# Designing a nanobody against GrdX

The target is the GrdX protein from Proteiniborus sp. DW1.

Target sequence: MEKVIITNNPLIKEKFASTYEVELYHKDYLGVLETVRDKIHLGHELLSHPLAGSIKPNETPYRTILISKNKKQLDMKSLTIIESAIETTKKFIANRPTPDWKDIALFDFQTVDLSLIENVLSNLI

Starting nanobody, numbered sequentially rather than by an antibody scheme: EVQLVESGGGVVQPGGSLRLSCVASRIRLAGAIMAWYRQTPGNQRDWLATILRSGKAIYADSVKGRFTVSRDNAKNTVYLQMNSLRPEDTALYYCRDLRYSYWGQGTLVTVSS

Predicted structure:
């Protein structure tokens, strides 16, 4: 199955653009999720979970999500998952907005985001 | 060159605890982002925990609440405290410097009843 990486993390483009199709967006965390929702409505399906487990969506500014390249009919499973992730992200942001991180912390969150998608990609056939 | 050396693995009964150590040479951990992984035979390495340079830790869902990562910059060492161990925690455990992708050689943890 061909894959597209949807991300706001420039380190993902740097590390993976020679191997995978990477779409880099200049958006915040919620913006990435909304972009993926738009892709799902066009017929793409989720290949990775839109939330990063133990990293709160209001803590890190970076998110990388894997979707199918091929379009099919709307996948209701993917739509349900992305809508839940968007709702969760909005609740976390409303409770506590993402801190104004300094550049060194921003780079650290980029590095963590990379390590998480590496783990996802290594576990796919 | 840079070396990461894990230690503290061994055999432990279910419900037991172990503390793993990762000692670095030729790199200062104070400025590093360090992570722990584990690997069972026939599988890829699974991410467990990361400790940021700030000391903030993040965890995989499978170990949250049972494992704690910490750092002692004076000893150039990162620790993984493992509590409430289960047979499925049996694996080879690795530390990794995420910025430069250096890996240790691993330390074996066996949890057997």
């Amino acid at each position: 199955m061909e894959k597209v990486i949807i991300t706001n993390n420039p380190l993902i483009k740097e590390k993976f653009a020679s191997t995978y199709e990477v779409e880099l967006y200049h958006k915040d965390y919620l913006g990435v999720l909304e972009t993926v929702r738009d892709k799902i409505h066009l017929g793409h399906e989720l290949l990775s979970h839109p939330l990063a487990g133990s990293i709160k969506p209001n803590e890190t500014p970076y998110r990388t999500i894997l979707i199918s390249k091929n379009k099919k009919q709307l996948d209701m499973k993917s739509l349900t998952i992305i809508e839940s992730a968007i709702e969760t992200t909005k609740k976390f942001i409303a409770n506590r907005p993402t801190p104004d991180w300094k550049d060194i912390a921003l780079f650290d969150f980029q590095t963590v985001d990379l390590s998480l998608i590496e783990n996802v990609l290594s576990n796919l056939i | 060159e840079v070396q990461l050396v894990e230690s503290g693995g061994g055999v432990v009964q279910p419900g037991g605890s172990l503390r793993l150590s990762c000692v670095a040479s030729r790199i200062r951990l104070a400025g590093a982002i360090m992570a722990w992984y584990r690997q069972t035979p026939g599988n890829q390495r699974d991410w467990l925990a990361t400790i940021l340079r700030s000391g903030k830790a993040i965890y995989a869902d499978s170990v949250k609440g049972r494992f704690t990562v910490s750092r002692d910059n004076a000893k150039n060492t990162v620790y993984l405290q493992m509590n409430s161990l289960r047979p499925e925690d049996t694996a080879l455990y690795y530390c990794r410097d995420l910025r430069y992708s250096y890996w240790g050689q691993g330390t074996l943890v066996t949890v057997s009843s």

All structures and changes in binding described here are computed predictions, not laboratory measurements.

## Trial 1: I58D+R96I

In the starting design, our first incumbent, CDR2 residue Ile58 packs against target Ile55, and Arg96 in CDR3 forms a salt bridge with target Glu118. With both replaced, predicted binding is far weaker. No reliable pose emerges. Putting a charge beside a hydrophobic residue could be costly, as could removing the salt bridge.

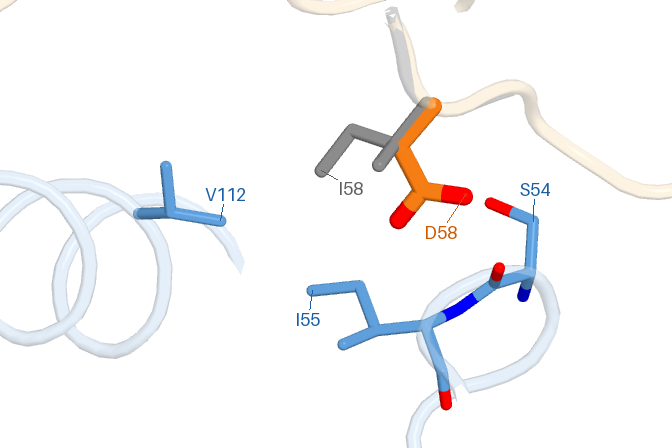
I58D overlaid on the incumbent's pose near target Ser54, Ile55 and Val112, with the old side chain gray, the new one orange and target residues blue. Throughout, dashed lines are the polar contacts of just the one model drawn; a bond that most other predictions lack is treated as absent in the text.

## Trial 2: R53S+R96D

Arg53 in CDR2 lies against target Ile104 and pairs with target Asp108, while Arg96 pairs with target Glu118. The variant ranks far worse, and its placement is uncertain. Serine cannot form a salt bridge, and aspartate would face a like charge on Glu118.

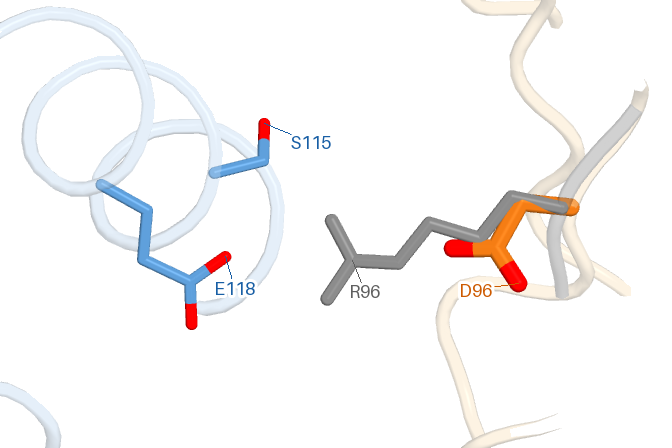
R96D overlaid on the incumbent's pose, with target Ser115 and Glu118.

## Trial 3: Y59K+R96N

Binder Tyr59, in CDR2, makes a backbone hydrogen bond to target Ser54, and Arg96 supplies the bridge to Glu118. This pair scores far below the incumbent, without a dependable pose. Backbone bonds can often survive a side-chain swap, so suspicion falls mainly on losing Arg96.

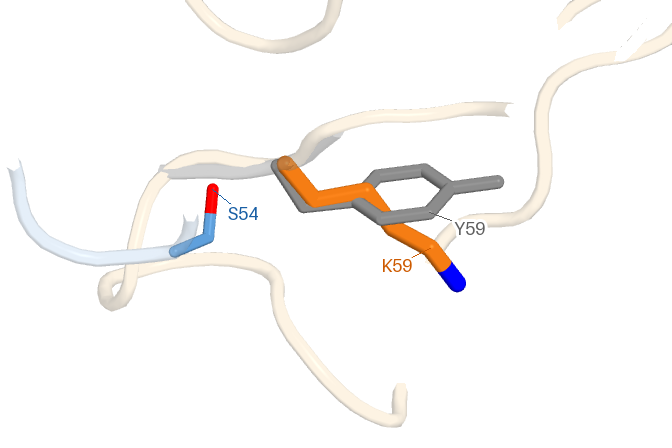
Y59K overlaid on the incumbent's pose, with target Ser54.

## Trial 4: L52M+R53Y

These CDR2 neighbors touch the same target helix, Leu52 at Phe109 and Arg53 at Ile104 and Asp108. Predicted affinity is much lower, and the binder cannot be placed with confidence. Tyrosine lacks the charge that complements Asp108, though flexible methionine may also fit less well than leucine.

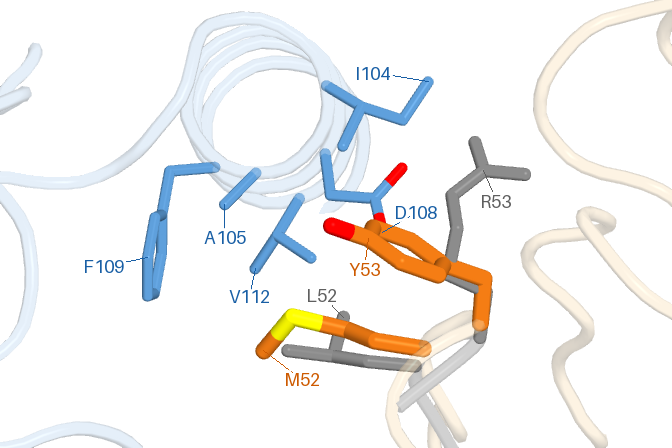
L52M+R53Y, with target Ile104, Asp108 and Phe109.

## Trial 5: S54I+Y59R

The binder's Ser54, in CDR2, has no consistent target contact, and Tyr59 has its backbone bond to the target's own Ser54. The variant ranks better and becomes the incumbent.

Ile54 now packs against target Trp101 and Ala105, and Arg59 keeps the backbone bond. Nearby, binder Arg53 adds a backbone hydrogen bond to Asp108, and binder Lys56 reaches Phe109. Covering a hydrophobic patch is the likely benefit, although the two mutations are not tested separately.

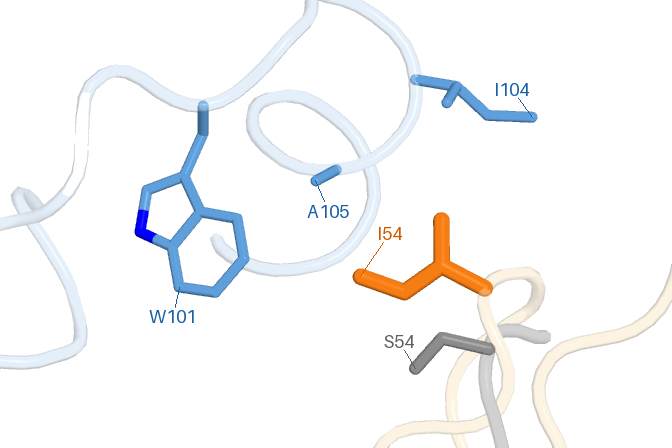
S54I, with target Trp101, Ile104 and Ala105.

## Trial 6: I33V+I58N

Ile33 in CDR1 rests on target Asp108 and Thr111, and Ile58 on target Ile55. The result is a much poorer predicted binder.

Val33 keeps isoleucine's contacts, but Asn58 only grazes target Ser54, Ile55 and Glu59. Other packing disappears too, including binder Trp47 on Leu116 and Lys56 on Phe109. Polar asparagine probably makes a poor partner for Ile55.

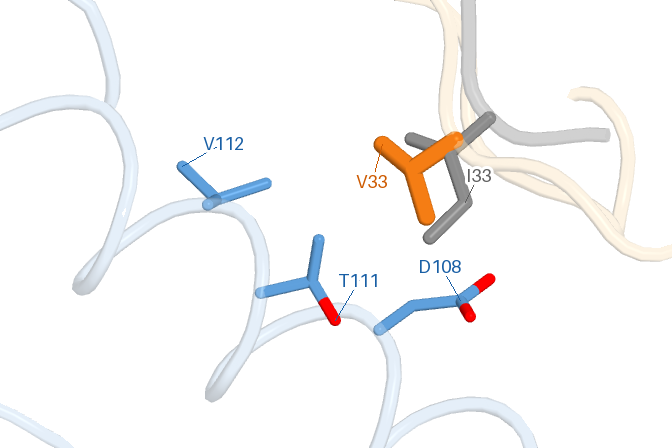
I33V, with target Asp108, Thr111 and Val112.

## Trial 7: I33Y+L52I

Both binder residues touch target Asp108, with Ile33 also meeting Thr111 and Leu52 meeting Phe109. The variant scores far below the incumbent and yields no trustworthy pose. Tyrosine may be too bulky against this helix, or isoleucine's branching close to the backbone may spoil the fit at 52.

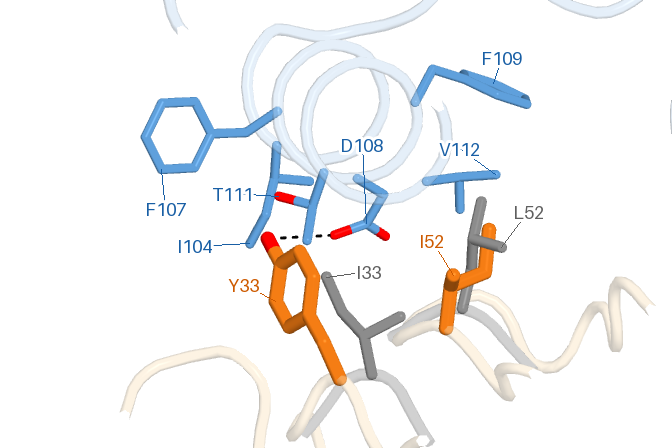
I33Y+L52I, with target Asp108, Phe109 and Thr111.

## Trial 8: I33V+R59Y

Ile33, on target Asp108 and Thr111, is again shortened, while Arg59, backbone-bonded to target Ser54, reverts to tyrosine. Predicted binding is stronger, and both mutations carry forward.

Val33 packs on Asp108, and Tyr59 only brushes Ser54, so the contacts do not explain the gain. Still, valine is evidently acceptable here, which points to I58N as the likelier problem in trial 6.

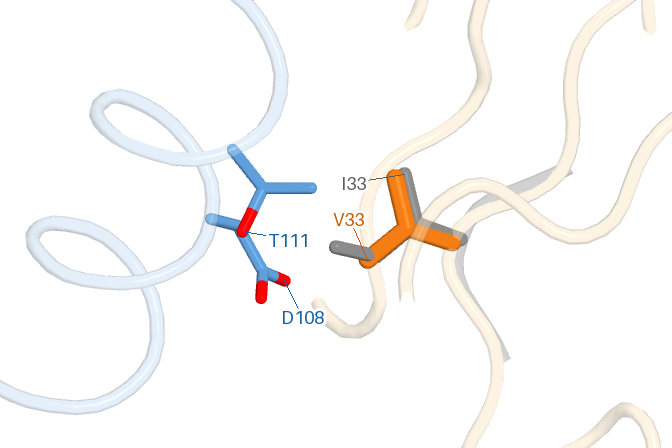
I33V, with target Asp108 and Thr111.

## Trial 9: K56R+I58H

In CDR2, Lys56 forms a salt bridge with target Glu59 and lies along Trp101 and Phe109. Ile58 touches target Ile55 and Val112. The variant ranks worse than the incumbent.

Arg56 keeps the bridge and the Trp101 contact, but leaves Phe109 and approaches a like charge, the target's Arg96. His58 stays on Ile55 and hydrogen bonds to Glu59 but gives up Val112, while binder Ile54 loses Trp101 and Ala105. The new polar contacts, including one from binder Gln44 to Asn123, apparently cannot offset the repulsion and lost packing.

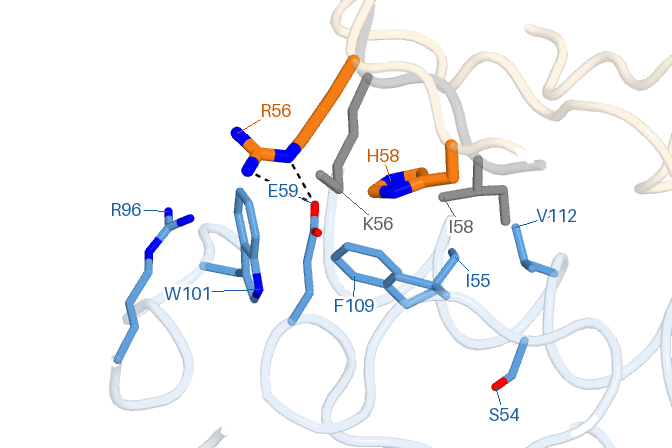
K56R+I58H, with target Ile55, Glu59, Arg96, Trp101, Phe109 and Val112.

## Trial 10: L52Y+R96D

Binder Leu52 sits against target Asp108 and Phe109, and binder Arg96 bridges to Glu118. Predicted affinity falls far lower, with no convincing pose. The charge reversal repeats that of trial 2, and an aromatic ring at 52 may add crowding.

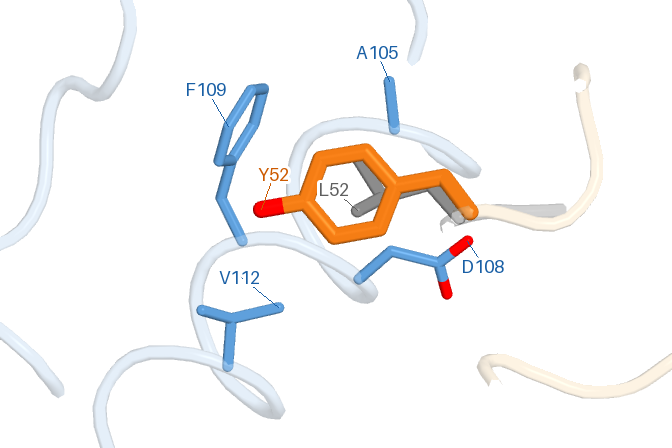
L52Y overlaid on the incumbent's pose, with target Asp108, Phe109 and Val112.

## Trial 11: T50K+I54L

In CDR2, Thr50 only skims target Val112, whereas Ile54 covers target Trp101 and Ala105. This design scores far below the incumbent.

Lys50 hydrogen bonds to target Ser115, and Leu54 exchanges isoleucine's partners for Ile104. Surrounding contacts rearrange, with binder Leu52 reaching Val112 and Trp47 leaving Leu116. Leucine's shape may suit the Trp101 patch poorly, or a long, charged lysine may disturb the neighboring packing.

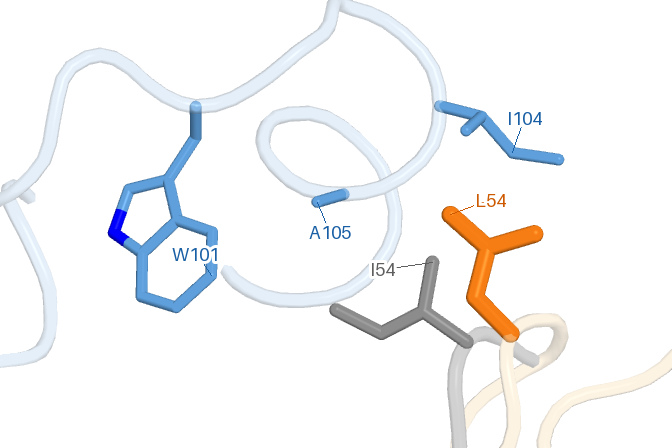
I54L, with target Trp101, Ile104 and Ala105.

## Trial 12: R53K+R96W

Binder Arg53 packs on target Ile104 and holds Asp108 through both a salt bridge and a backbone hydrogen bond. Binder Arg96 pairs with Glu118. Predicted binding is far weaker, and the pose is unresolved. Tryptophan removes the charge at 96 and adds bulk, which could suffice, so we cannot tell whether lysine alone would serve at 53.

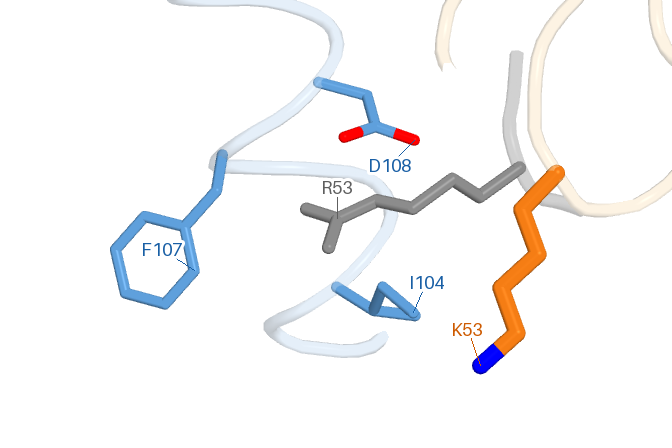
R53K overlaid on the incumbent's pose, with target Ile104, Phe107 and Asp108.

## Trial 13: T50S+R99K

Thr50 makes only glancing contact with target Val112, as does CDR3 residue Arg99 with target Thr111. The variant ranks about level with the incumbent, which is kept. Ser50 and Lys99 make the same faint contacts, so these conservative swaps probably alter little.

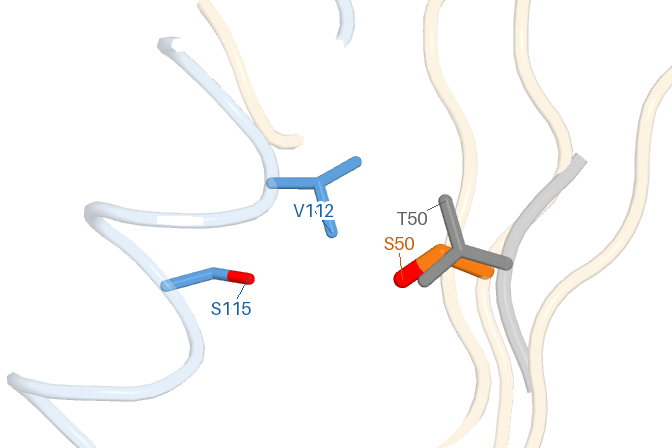
T50S, with target Val112 and Ser115.

## Trial 14: K56Y+I58L

Lys56 pairs with target Glu59 and lies across Trp101 and Phe109, while Ile58 meets target Ile55 and Val112. The variant is a better predicted binder and takes over as incumbent.

Tyr56 replaces the salt bridge with a hydrogen bond to Glu59 and packs on both aromatic residues. Leu58 keeps isoleucine's partners. The gain comes despite lost contacts elsewhere, including binder Trp47 on Leu116. Tyrosine plausibly suits this site by offering a ring to the aromatics and a hydroxyl to the acid, but leucine may share the credit.

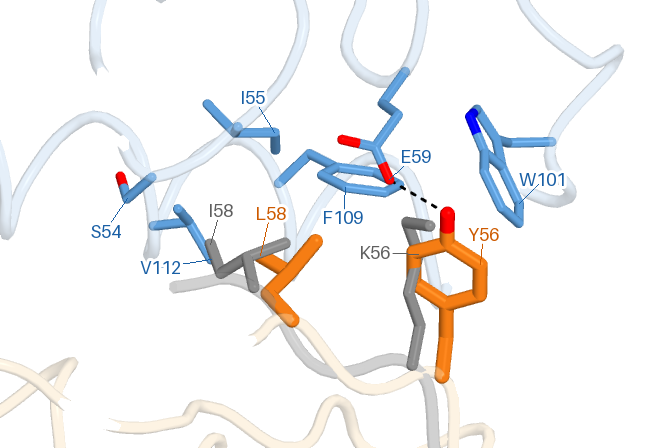
K56Y+I58L, with target Ile55, Glu59, Trp101, Phe109 and Val112.

## Trial 15: L52Y+R99I

Leu52 contacts target Asp108 and Phe109, and in this incumbent Arg99 packs against target Leu11 and Thr111. The pair ranks far worse, with no credible pose. Tyr52 recurs from trial 10, consistent with limited room there, although isoleucine may also lack the reach needed at 99.

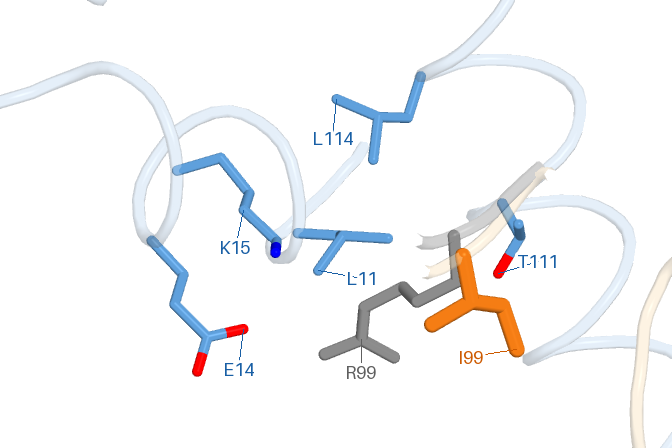
R99I overlaid on the incumbent's pose, with target Leu11, Glu14, Lys15 and Thr111.

## Trial 16: I54Y+L98H

Ile54 lies on target Trp101 and Ala105, and Leu98 in CDR3 on target Ser115. Predicted affinity is far lower.

The binder shifts. Tyr54 moves to Ile104, as leucine did, and binder Tyr56 loses Phe109. His98 packs on Val112 and Ser115 and hydrogen bonds to the latter, while the framework gains contacts with target Ile55, Asn119 and Asn123. These additions seem not to compensate for the disrupted CDR2 packing, though either mutation could cause the shift.

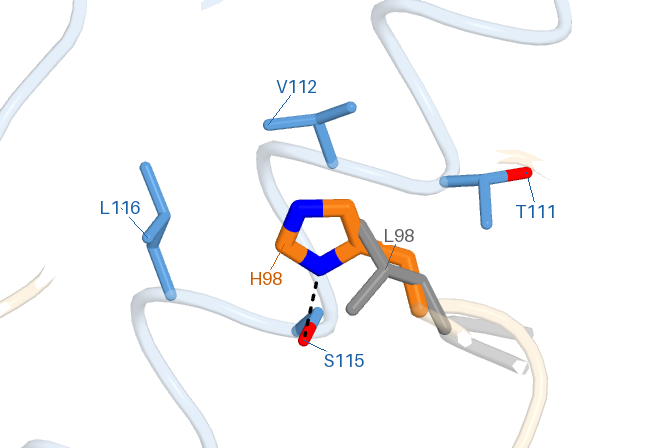
L98H, with target Thr111, Val112, Ser115 and Leu116.

## What the target wants

The best design is that of trial 14, carrying I33V+S54I+K56Y+I58L. It ranks far better than the start, and its interface is predicted with confidence.

Final sequence: EVQLVESGGGVVQPGGSLRLSCVASRIRLAGAVMAWYRQTPGNQRDWLATILRIGYALYADSVKGRFTVSRDNAKNTVYLQMNSLRPEDTALYYCRDLRYSYWGQGTLVTVSS

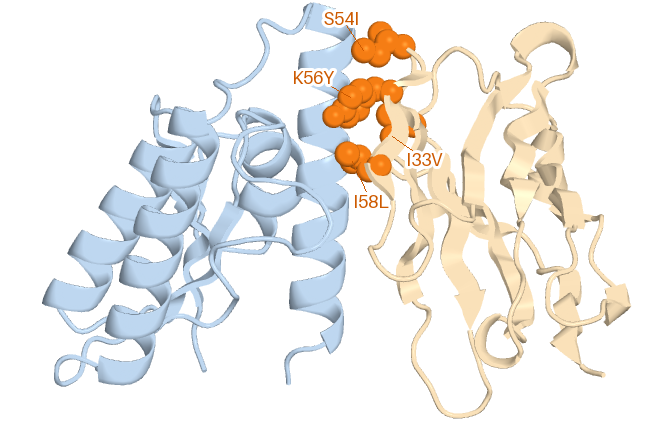
The final complex, with the target pale blue, the binder pale orange and side chains that differ from the start as orange spheres.

The predictions favor a largely hydrophobic CDR2 surface. Binder Leu52 meets target Asp108 and Phe109, Ile54 covers Trp101 and Ala105, and an aliphatic residue at 58 meets Ile55 and Val112. Tyr56 combines packing on Trp101 and Phe109 with a hydrogen bond to Glu59.

They also favor keeping binder Arg53 opposite target Asp108 and binder Arg96 opposite Glu118. Every variant replacing either arginine, or Leu52, loses its reliable pose, though each carries a second mutation.

Around this core, the binder's compact Val33 rests on target Asp108 and Thr111, Leu98 on Ser115, and Arg99 on Leu11 and Thr111. In the framework, Gln44 hydrogen bonds to target Asn123 and Trp47 touches target Ser54.

With the caution that all mutations come in pairs, the predictions argue against polar or charged residues at binder position 58, tyrosine at 33 or 52, leucine or tyrosine at 54, and lysine at 50. They also disfavor gaining a hydrogen bond at the expense of CDR2 packing.